User: A loop tryptophan, with a helix tyrosine and arginine nearby, marks this site on a helix-turn-helix transcriptional regulator from an unclassified Mesorhizobium.

The target sequence is: MTDTTNIAEAGVITPADIVKIRNARNWKRSNLASYLGCNYTTVWRMENGKISIDGAHQRLLQQLQLGAVAA

The starting binder, a nanobody, is: EVQLQASGGGLVQPGGSLRLSCAASGIISSLNATSWYRQAPGKQREVVATIFKDGSTNYQDSVEGRFTISRDMAKNTVYLQMNSLKPEDTAVYFCNALSAAGGPSEYWGQGTQVTVSS

Modelled complex:
């Protein structure tokens, strides 16, 4: 599976997108964990592709991406 | 739906202090994150400070040690205590809230002007 399309623009969040999303708000991994209601290790695993990003987390991350202050 | 009302801005000399308030129409303990943003003329809006549902906080490097975000659950209000103000802190300040309840939502308050000038 290649990531050659603009899937992030279509709303599907990739592991790399997570880092961009939290950095746009100046959040550390621990802060994103607090927002998502999960522990730090879960965020680390999502960012590193160790676990899939489930639908609930996808919707929360997509909302953060859309609401982020444009850089 | 959450309505946010920001207040407390004003004109202050360098080195002075101001306390911004953001009163929420909903219960702030149910909000996943509450933030202060600021926008200076000709610049993009930037996050200044965030307080999360679990009480943890995060600050922009340029304000850490000078600004403190806090909340009063009884008054349903989030505060930004701004100390040691500098001219570069001049901006319109906005409060913001993020909620996961009933689906993800982001809410913005009206801005309040902070001007730091000698």
């Amino acid at each position: 599976m290649t990531d050659t399309t603009n899937i992030a623009e279509a709303g599907v969040i990739t592991p790399a997108d997570i880092v961009k999303i939290r950095n746009a708000r100046n959040w550390k991994r621990s802060n994103l964990a607090s927002y998502l209601g999960c522990n730090y290790t879960t965020v680390w695993r999502m960012e590193n592709g160790k676990i899939s990003i489930d639908g609930a987390h996808q919707r929360l991350l997509q909302q953060l991406q859309l609401g982020a202050v444009a850089a | 739906e959450v309505q946010l009302q920001a207040s407390g801005g004003g004109l202050v000399q360098p080195g002075g202090s101001l306390r911004l308030s953001c009163a929420a129409s909903g219960i702030i303990s149910s909000l996943n994150a509450t933030s202060w943003y600021r926008q200076a003329p000709g610049k993009q809006r930037e996050v200044v400070a965030t307080i999360f549902k679990d009480g943890s906080t995060n600050y922009q490097d340029s304000v850490e040690g000078r600004f403190t975000i806090s909340r009063d659950m009884a008054k349903n209000t989030v505060y930004l205590q701004m100390n040691s103000l500098k001219p570069e802190d001049t901006a319109v300040y906005f409060c913001n809230a993020l909620s996961a309840a009933g689906g993800p939502s982001e809410y913005w308050g009206q801005g309040t002007q902070v001007t730091v000038s000698s």

How do they meet?

Model: Every structure and binding effect here comes from prediction rather than measurement. Numbering runs sequentially along each chain, without an antibody scheme. The tryptophan, target W27, lies against binder A33, T50, F52 and L98, drawn from all three binding loops, or CDRs. Target Y35 meets binder N32, F52 and L98. Target R25 forms a salt bridge with binder E106, hydrogen-bonds to framework Y37 and rests against framework V47. This design is our baseline, and a mutant replaces it only by improving on it.

User: Binder F52 in CDR2 lies against target W27, N31, S34 and Y35, while S105 in CDR3 grazes target Q63. Would F52->W/S105->A be a step backward?

Model: Yes, predicted binding worsens sharply. The mutant has no reliable placement on the target, so its contacts are unknown. The larger ring may fit poorly among its present neighbours, but either swap could be responsible.

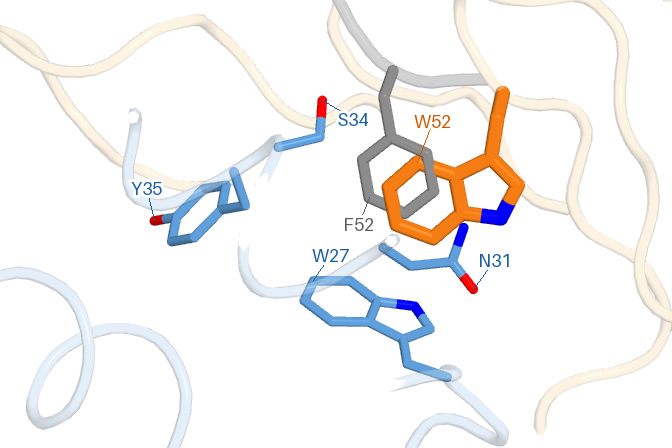
F52->W is shown with the old side chain gray, the new one orange, and target W27, N31, S34 and Y35 blue. Here and below, any dashes link polar atoms that lie close in one sampled model; the discussion ignores those that don't recur across predictions.

User: In CDR3, binder S105 brushes target Q63 and E106 pairs with target R25. Does S105->D/E106->L render the binder less effective?

Model: Yes, it is predicted to be less effective, and its pose is uncertain. Leucine cannot form a salt bridge, and an acid placed one position earlier apparently fails to make up for that.

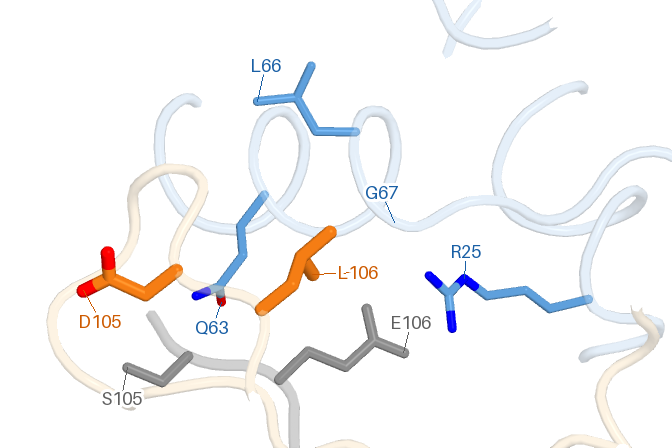
S105->D/E106->L appears beside target R25, Q63, L66 and G67.

User: Also in CDR3, binder L98 nestles against target W27, Y35 and L64, while A100 just reaches target L60. Quick sanity check on L98->Y/A100->L: gain, loss, or wash?

Model: A large predicted loss, with no dependable structure to inspect. Both swaps add bulk facing a hydrophobic patch of the target, so crowding is plausible, though neither is tested alone.

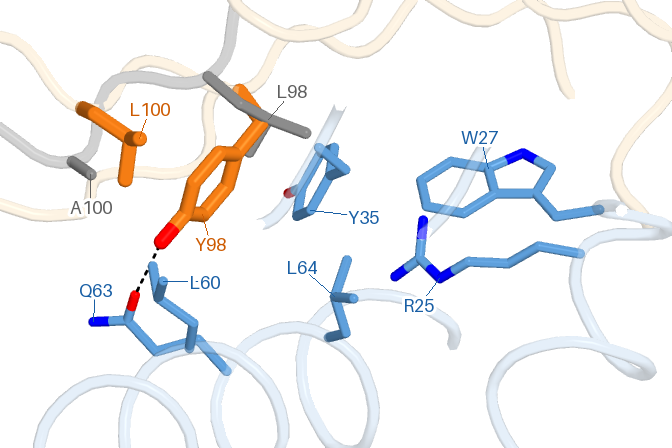
L98->Y/A100->L is drawn with target R25, W27, Y35, L60, Q63 and L64.

User: Return to binder F52, on target W27 and Y35, and binder S105, near target Q63. Say what F52->N/S105->A does to the interaction.

Model: It loosens the modelled interaction greatly, leaving the contacts unresolved. A small, polar asparagine probably covers the target's rings poorly. Both F52 mutants so far also carry S105->A, which clouds the attribution.

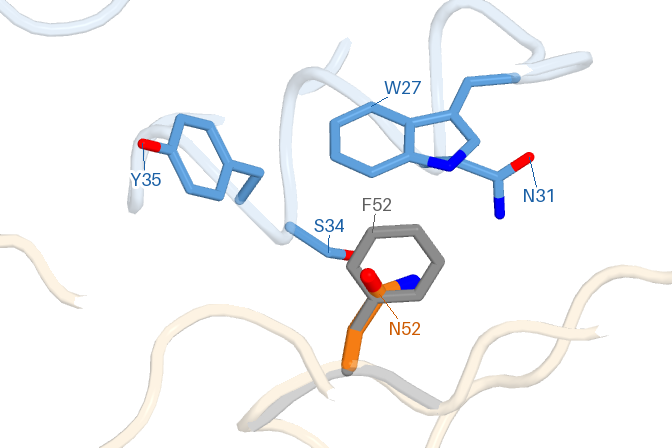
F52->N is laid onto the baseline pose, with target W27, N31, S34 and Y35.

User: Binder T50 in CDR2 and L98 in CDR3 both touch target W27. Would T50->W/L98->H set this binder back?

Model: Yes, computed binding is far worse, and no clear arrangement emerges. Tryptophan may need more room than threonine leaves, while histidine brings polar atoms into a greasy contact. Either could disturb the packing around target W27.

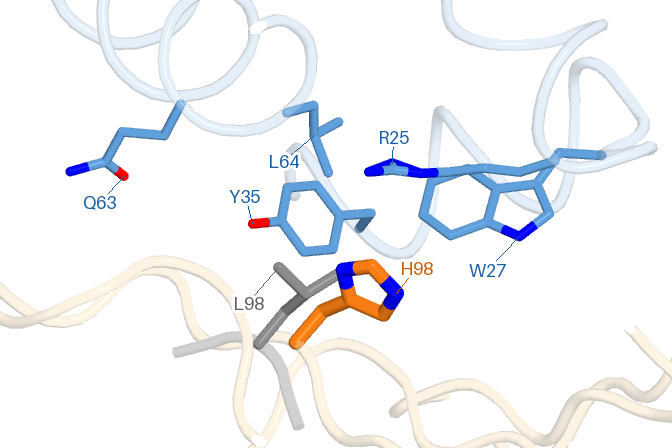
L98->H is seen among target R25, W27, Y35, Q63 and L64.

User: Binder F52 covers the target's aromatic pair, and binder E106 offsets the charge of target R25. Does F52->L/E106->L make binding less effective?

Model: Yes, less effective in the prediction, without a trustworthy pose. The drop is milder than for the earlier F52 mutants, perhaps because leucine stays hydrophobic without adding bulk, but the accompanying swap differs too.

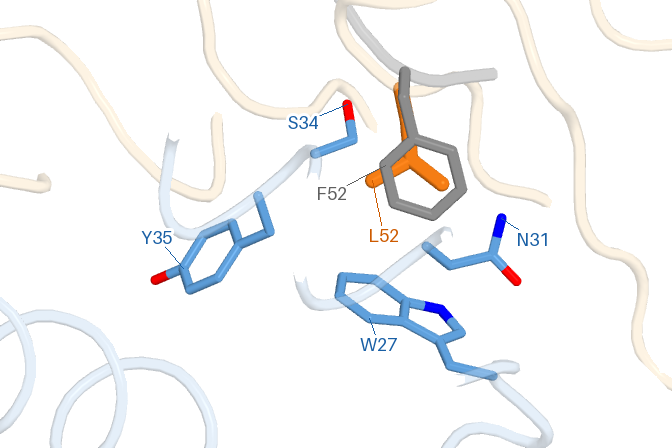
F52->L is shown against target W27, N31, S34 and Y35.

User: F52->R/E106->T alters that same ring contact and salt bridge. Is it a gain, a loss, or a wash?

Model: A heavy loss is predicted. The new contacts cannot be read, but adding arginine and removing glutamate makes the binder more positive, which may sit badly with a site containing target R25 and K28.

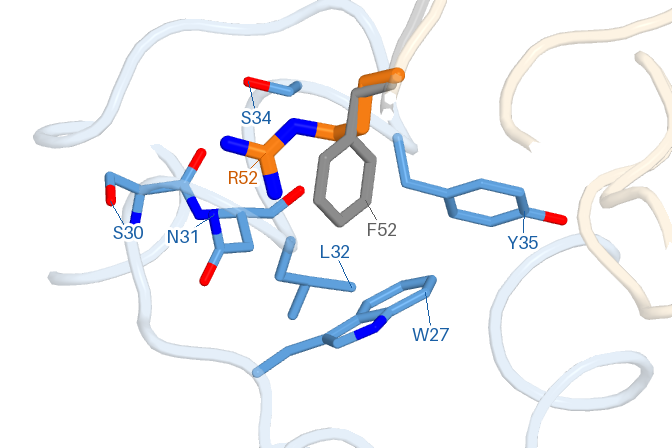
F52->R is superimposed on the baseline pose beside target W27, S30, N31, L32, S34 and Y35.

User: Binder N32 in CDR1 leans on target Y35 and hydrogen-bonds to its backbone. Binder N58 in CDR2 bonds to the backbone of target N26 and touches target N31. What does N32->V/N58->S do to the interaction?

Model: It is expected to loosen it, and the geometry is unsettled. Valine's side chain cannot hydrogen-bond, and serine may be too short to reach where asparagine does.

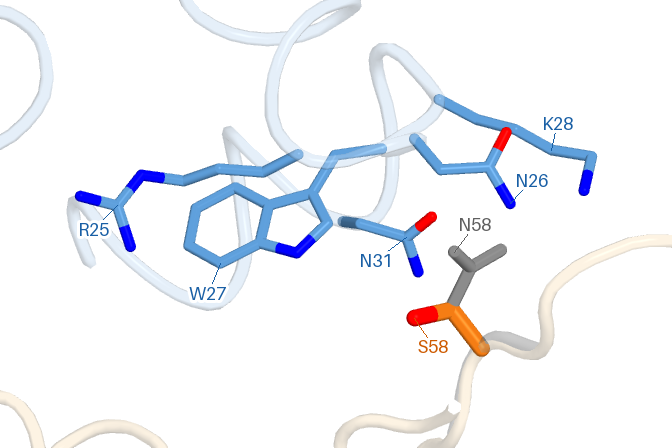
N58->S is overlaid on the baseline pose near target R25, N26, W27, K28 and N31.

User: In CDR2, binder T50 touches target W27 and D54 hydrogen-bonds to target S34. Would T50->R/D54->S be a step backward?

Model: Yes, a long step backward in predicted binding, with no credible pose. Arginine might crowd target W27 or repel target R25, and serine might miss the bond that aspartate makes.

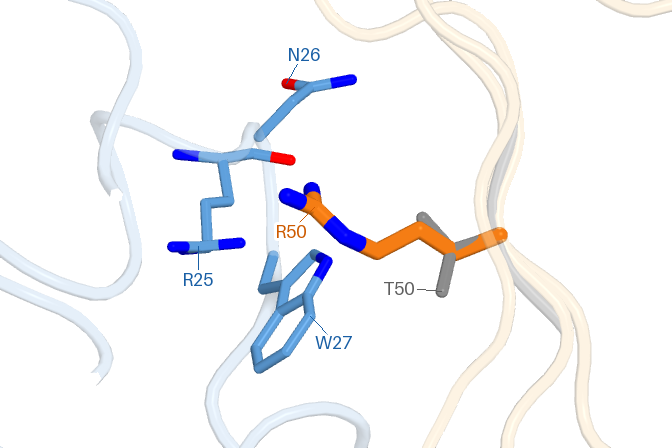
T50->R is placed on the baseline pose with target R25, N26 and W27.

User: Binder N58 holds the backbone of target N26, and binder S105 skims target Q63. Does N58->Y/S105->R leave the binder less effective?

Model: Yes, modelled binding is weaker, and the placement is doubtful. A backbone hydrogen bond needs a particular reach and angle, which tyrosine, like serine before it, may not supply. The added arginine could also contribute.

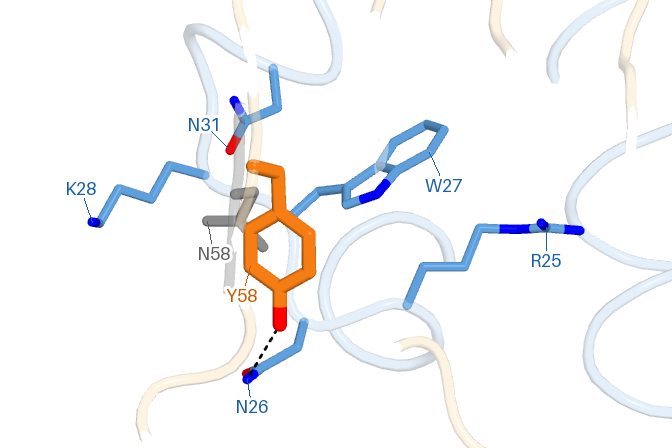
N58->Y is pictured with target R25, N26, W27, K28 and N31.

User: Binder F52 rests on target W27 and Y35, while Y59, also in CDR2, bonds through its own backbone to target N26. Quick check on F52->N/Y59->L: gain, loss, or wash?

Model: A large computed loss, with contacts undetermined. Asparagine now fares badly with different partners, which suggests the ring is missed. Leucine retains the backbone atoms at position 59, though it could shift them.

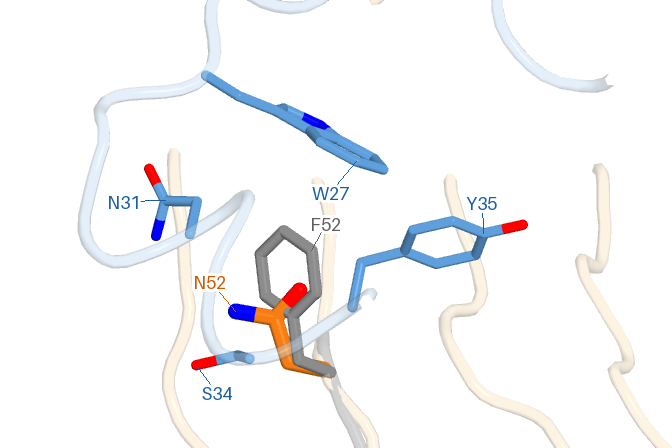
F52->N is mapped onto the baseline pose alongside target W27, N31, S34 and Y35.

User: The binder's acids D54 and E106 engage target S34 and R25, respectively. Say what D54->L/E106->K does to the interaction.

Model: It loosens the predicted interaction severely, and no convincing complex results. Leucine has no side-chain group to bond with target S34, and lysine would probably turn attraction to target R25 into repulsion.

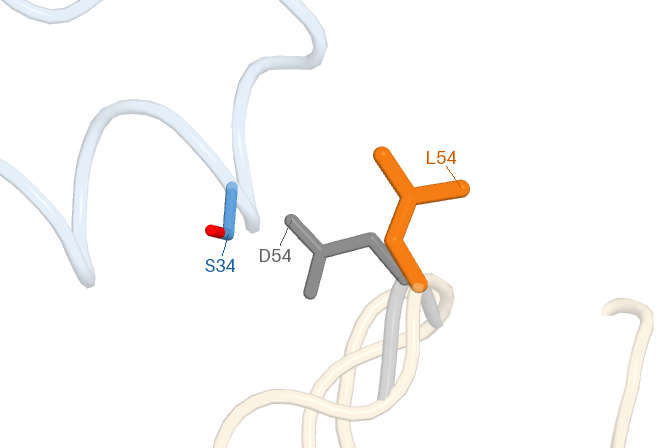
D54->L is set onto the baseline pose next to target S34.

User: Take binder D54 again, bonded to target S34, with binder S105 at the fringe of target Q63. Would D54->R/S105->W be a setback?

Model: Yes, expected binding worsens. Both side chains grow considerably and the hydrogen bond may be lost, but without a firm pose the contacts cannot explain the result.

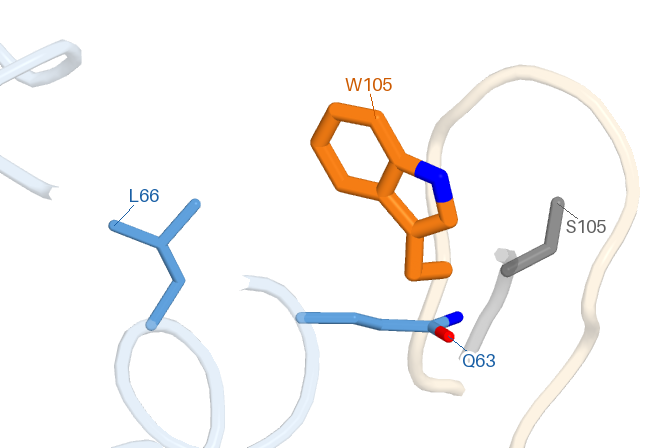
S105->W is displayed with target Q63 and L66.

User: Binder F52 sits on the target's aromatic pair, whereas A101 in CDR3 has no consistent target contact. Does F52->W/A101->K render the binder less effective?

Model: Yes, far less effective by prediction, with no settled orientation. Tryptophan has now done poorly with different partners, so it may be hard to accommodate in this baseline, although the lysine could carry its own cost.

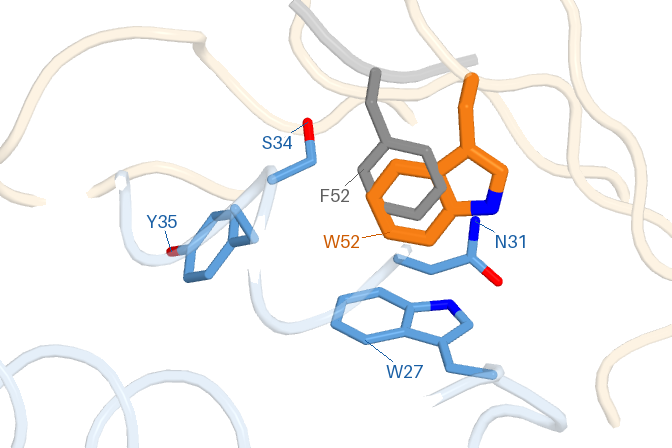
F52->W is viewed with target W27, N31, S34 and Y35.

User: Binder P104 in CDR3 presses on target helix residues R59, L60 and Q63, and binder S105 grazes that same Q63. For P104->G/S105->A: gain, loss, or wash?

Model: A predicted gain, so both swaps enter the baseline. The new residues only brush target Y35 and Q63, with G104 also skimming target L60. Elsewhere, binder S99 gains a hydrogen bond from its backbone to target Y35, binder A100 settles against that tyrosine, and framework R45 meets target A71.

In exchange, binder N32 loses its bond to target Y35, A33 eases off target W27, and F52 leaves target S34. Trading rigid proline for flexible glycine may let CDR3 reseat itself, though the alanine may help too.

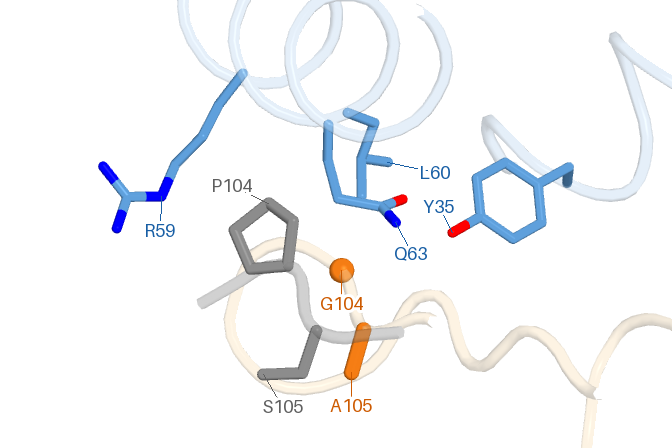
P104->G/S105->A is shown with target Y35, R59, L60 and Q63.

User: In this new baseline, binder Y59 still bonds through its backbone to target N26, and E106 pairs with target R25. What does Y59->F/E106->R do to the interaction?

Model: It loosens it greatly in the model, and the pose becomes unreliable. Phenylalanine removes only a hydroxyl, so the charge reversal facing target R25 is the likelier cause, in keeping with the E106->K mutant.

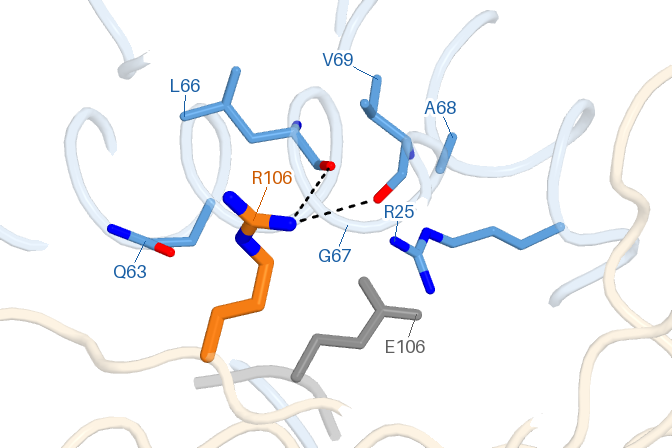
E106->R appears with target R25, Q63, L66, G67, A68 and V69.

User: Binder A33 in CDR1 now hardly reaches target W27, and binder F52 lies on target W27 and N31. Would A33->L/F52->W be a step backward?

Model: No, a predicted step forward, and this mutant becomes the baseline. Binder L33 packs against target W27 and Y35, while W52 spans target W27, N31 and Y35. The hydrogen bond from framework Y37 to target R25, seen at the start, shows up again.

Fuller coverage of both target rings probably helps. Since F52->W also appears in mutants that fare far worse, it may depend on L33, the altered CDR3, or both. Leucine could also supply most of the gain.

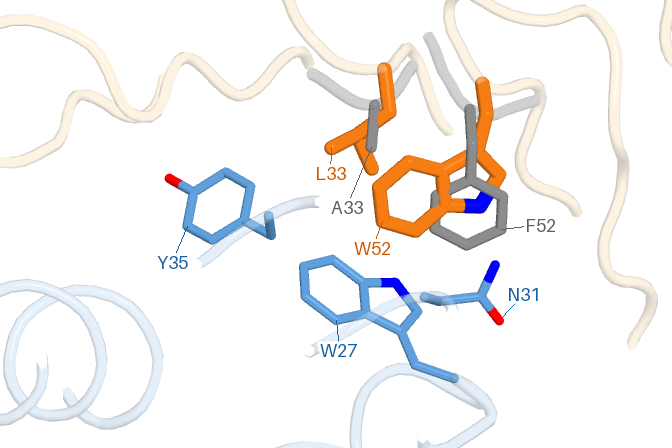
A33->L/F52->W is drawn beside target W27, N31 and Y35.

User: Binder N32 still leans on target Y35, and the backbone of binder Y59 bonds to target N26. Does N32->T/Y59->W make the binder less effective?

Model: Yes, much less effective as computed, and the contacts are unclear. Branched threonine might distort CDR1, or the bulky tryptophan might displace the backbone that meets target N26.

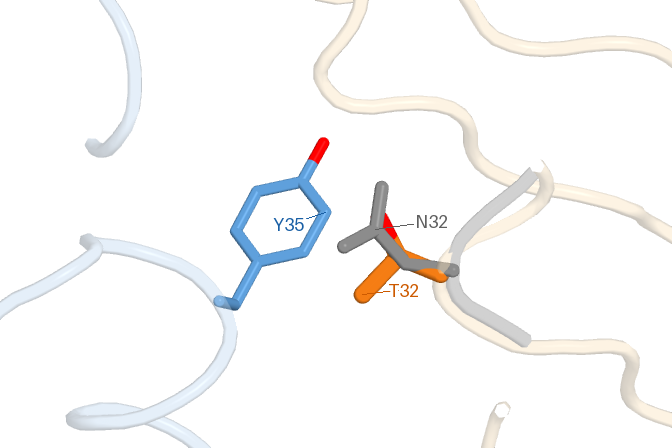
N32->T is laid over the baseline pose by target Y35.

User: Binder L33 touches target W27 and Y35, while binder E106 pairs with target R25 and rests on target G67. Sanity check on L33->R/E106->Q: gain, loss, or wash?

Model: A steep predicted loss, with no well-defined complex. Arginine would put a charge where leucine offers a nonpolar surface, and glutamine keeps glutamate's shape without the charge needed for a salt bridge. Both may cost something.

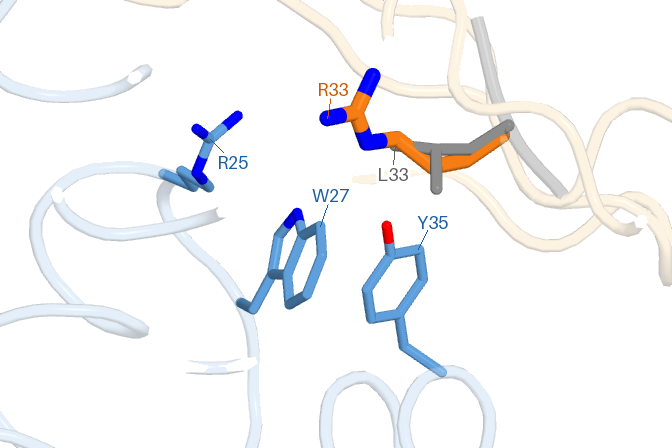
L33->R is superimposed on the baseline pose with target R25, W27 and Y35.

User: Which design comes out best overall?

Model: The one carrying A33->L/F52->W/P104->G/S105->A. It is predicted to bind far better than the start, with moderate confidence in the modelled interface.

Its sequence is: EVQLQASGGGLVQPGGSLRLSCAASGIISSLNLTSWYRQAPGKQREVVATIWKDGSTNYQDSVEGRFTISRDMAKNTVYLQMNSLKPEDTAVYFCNALSAAGGGAEYWGQGTQVTVSS

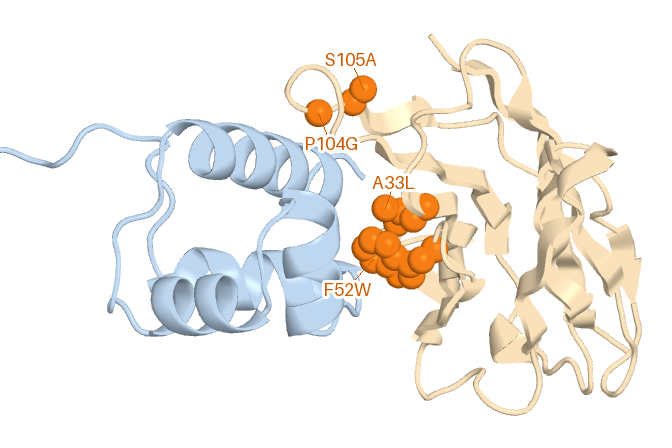
The whole complex shows the target in pale blue and the binder in pale orange, with the side chains changed from the start as orange spheres.

User: What does this target want from a binder?

Model: The predictions favor hydrophobic cover for target W27 and Y35, supplied by leucines at binder positions 33 and 98 and an aromatic ring at 52. Tryptophan does well there only alongside L33 and the small CDR3 residues G104 and A105, with binder S99 and A100 drawn against target Y35.

Around that core, they favor an acid at binder 106 facing target R25, supported by framework Y37 and V47. They also favor keeping binder N32 against target Y35, and binder N58 and Y59 at target N26. The starting hydrogen bonds to target S34 do not feature in the best design.

Because every swap comes paired, the warnings are inferences. The predictions argue against removing or reversing the charge at binder 106, putting polar or charged side chains at 33, 52 or 98, and adding bulk at 50.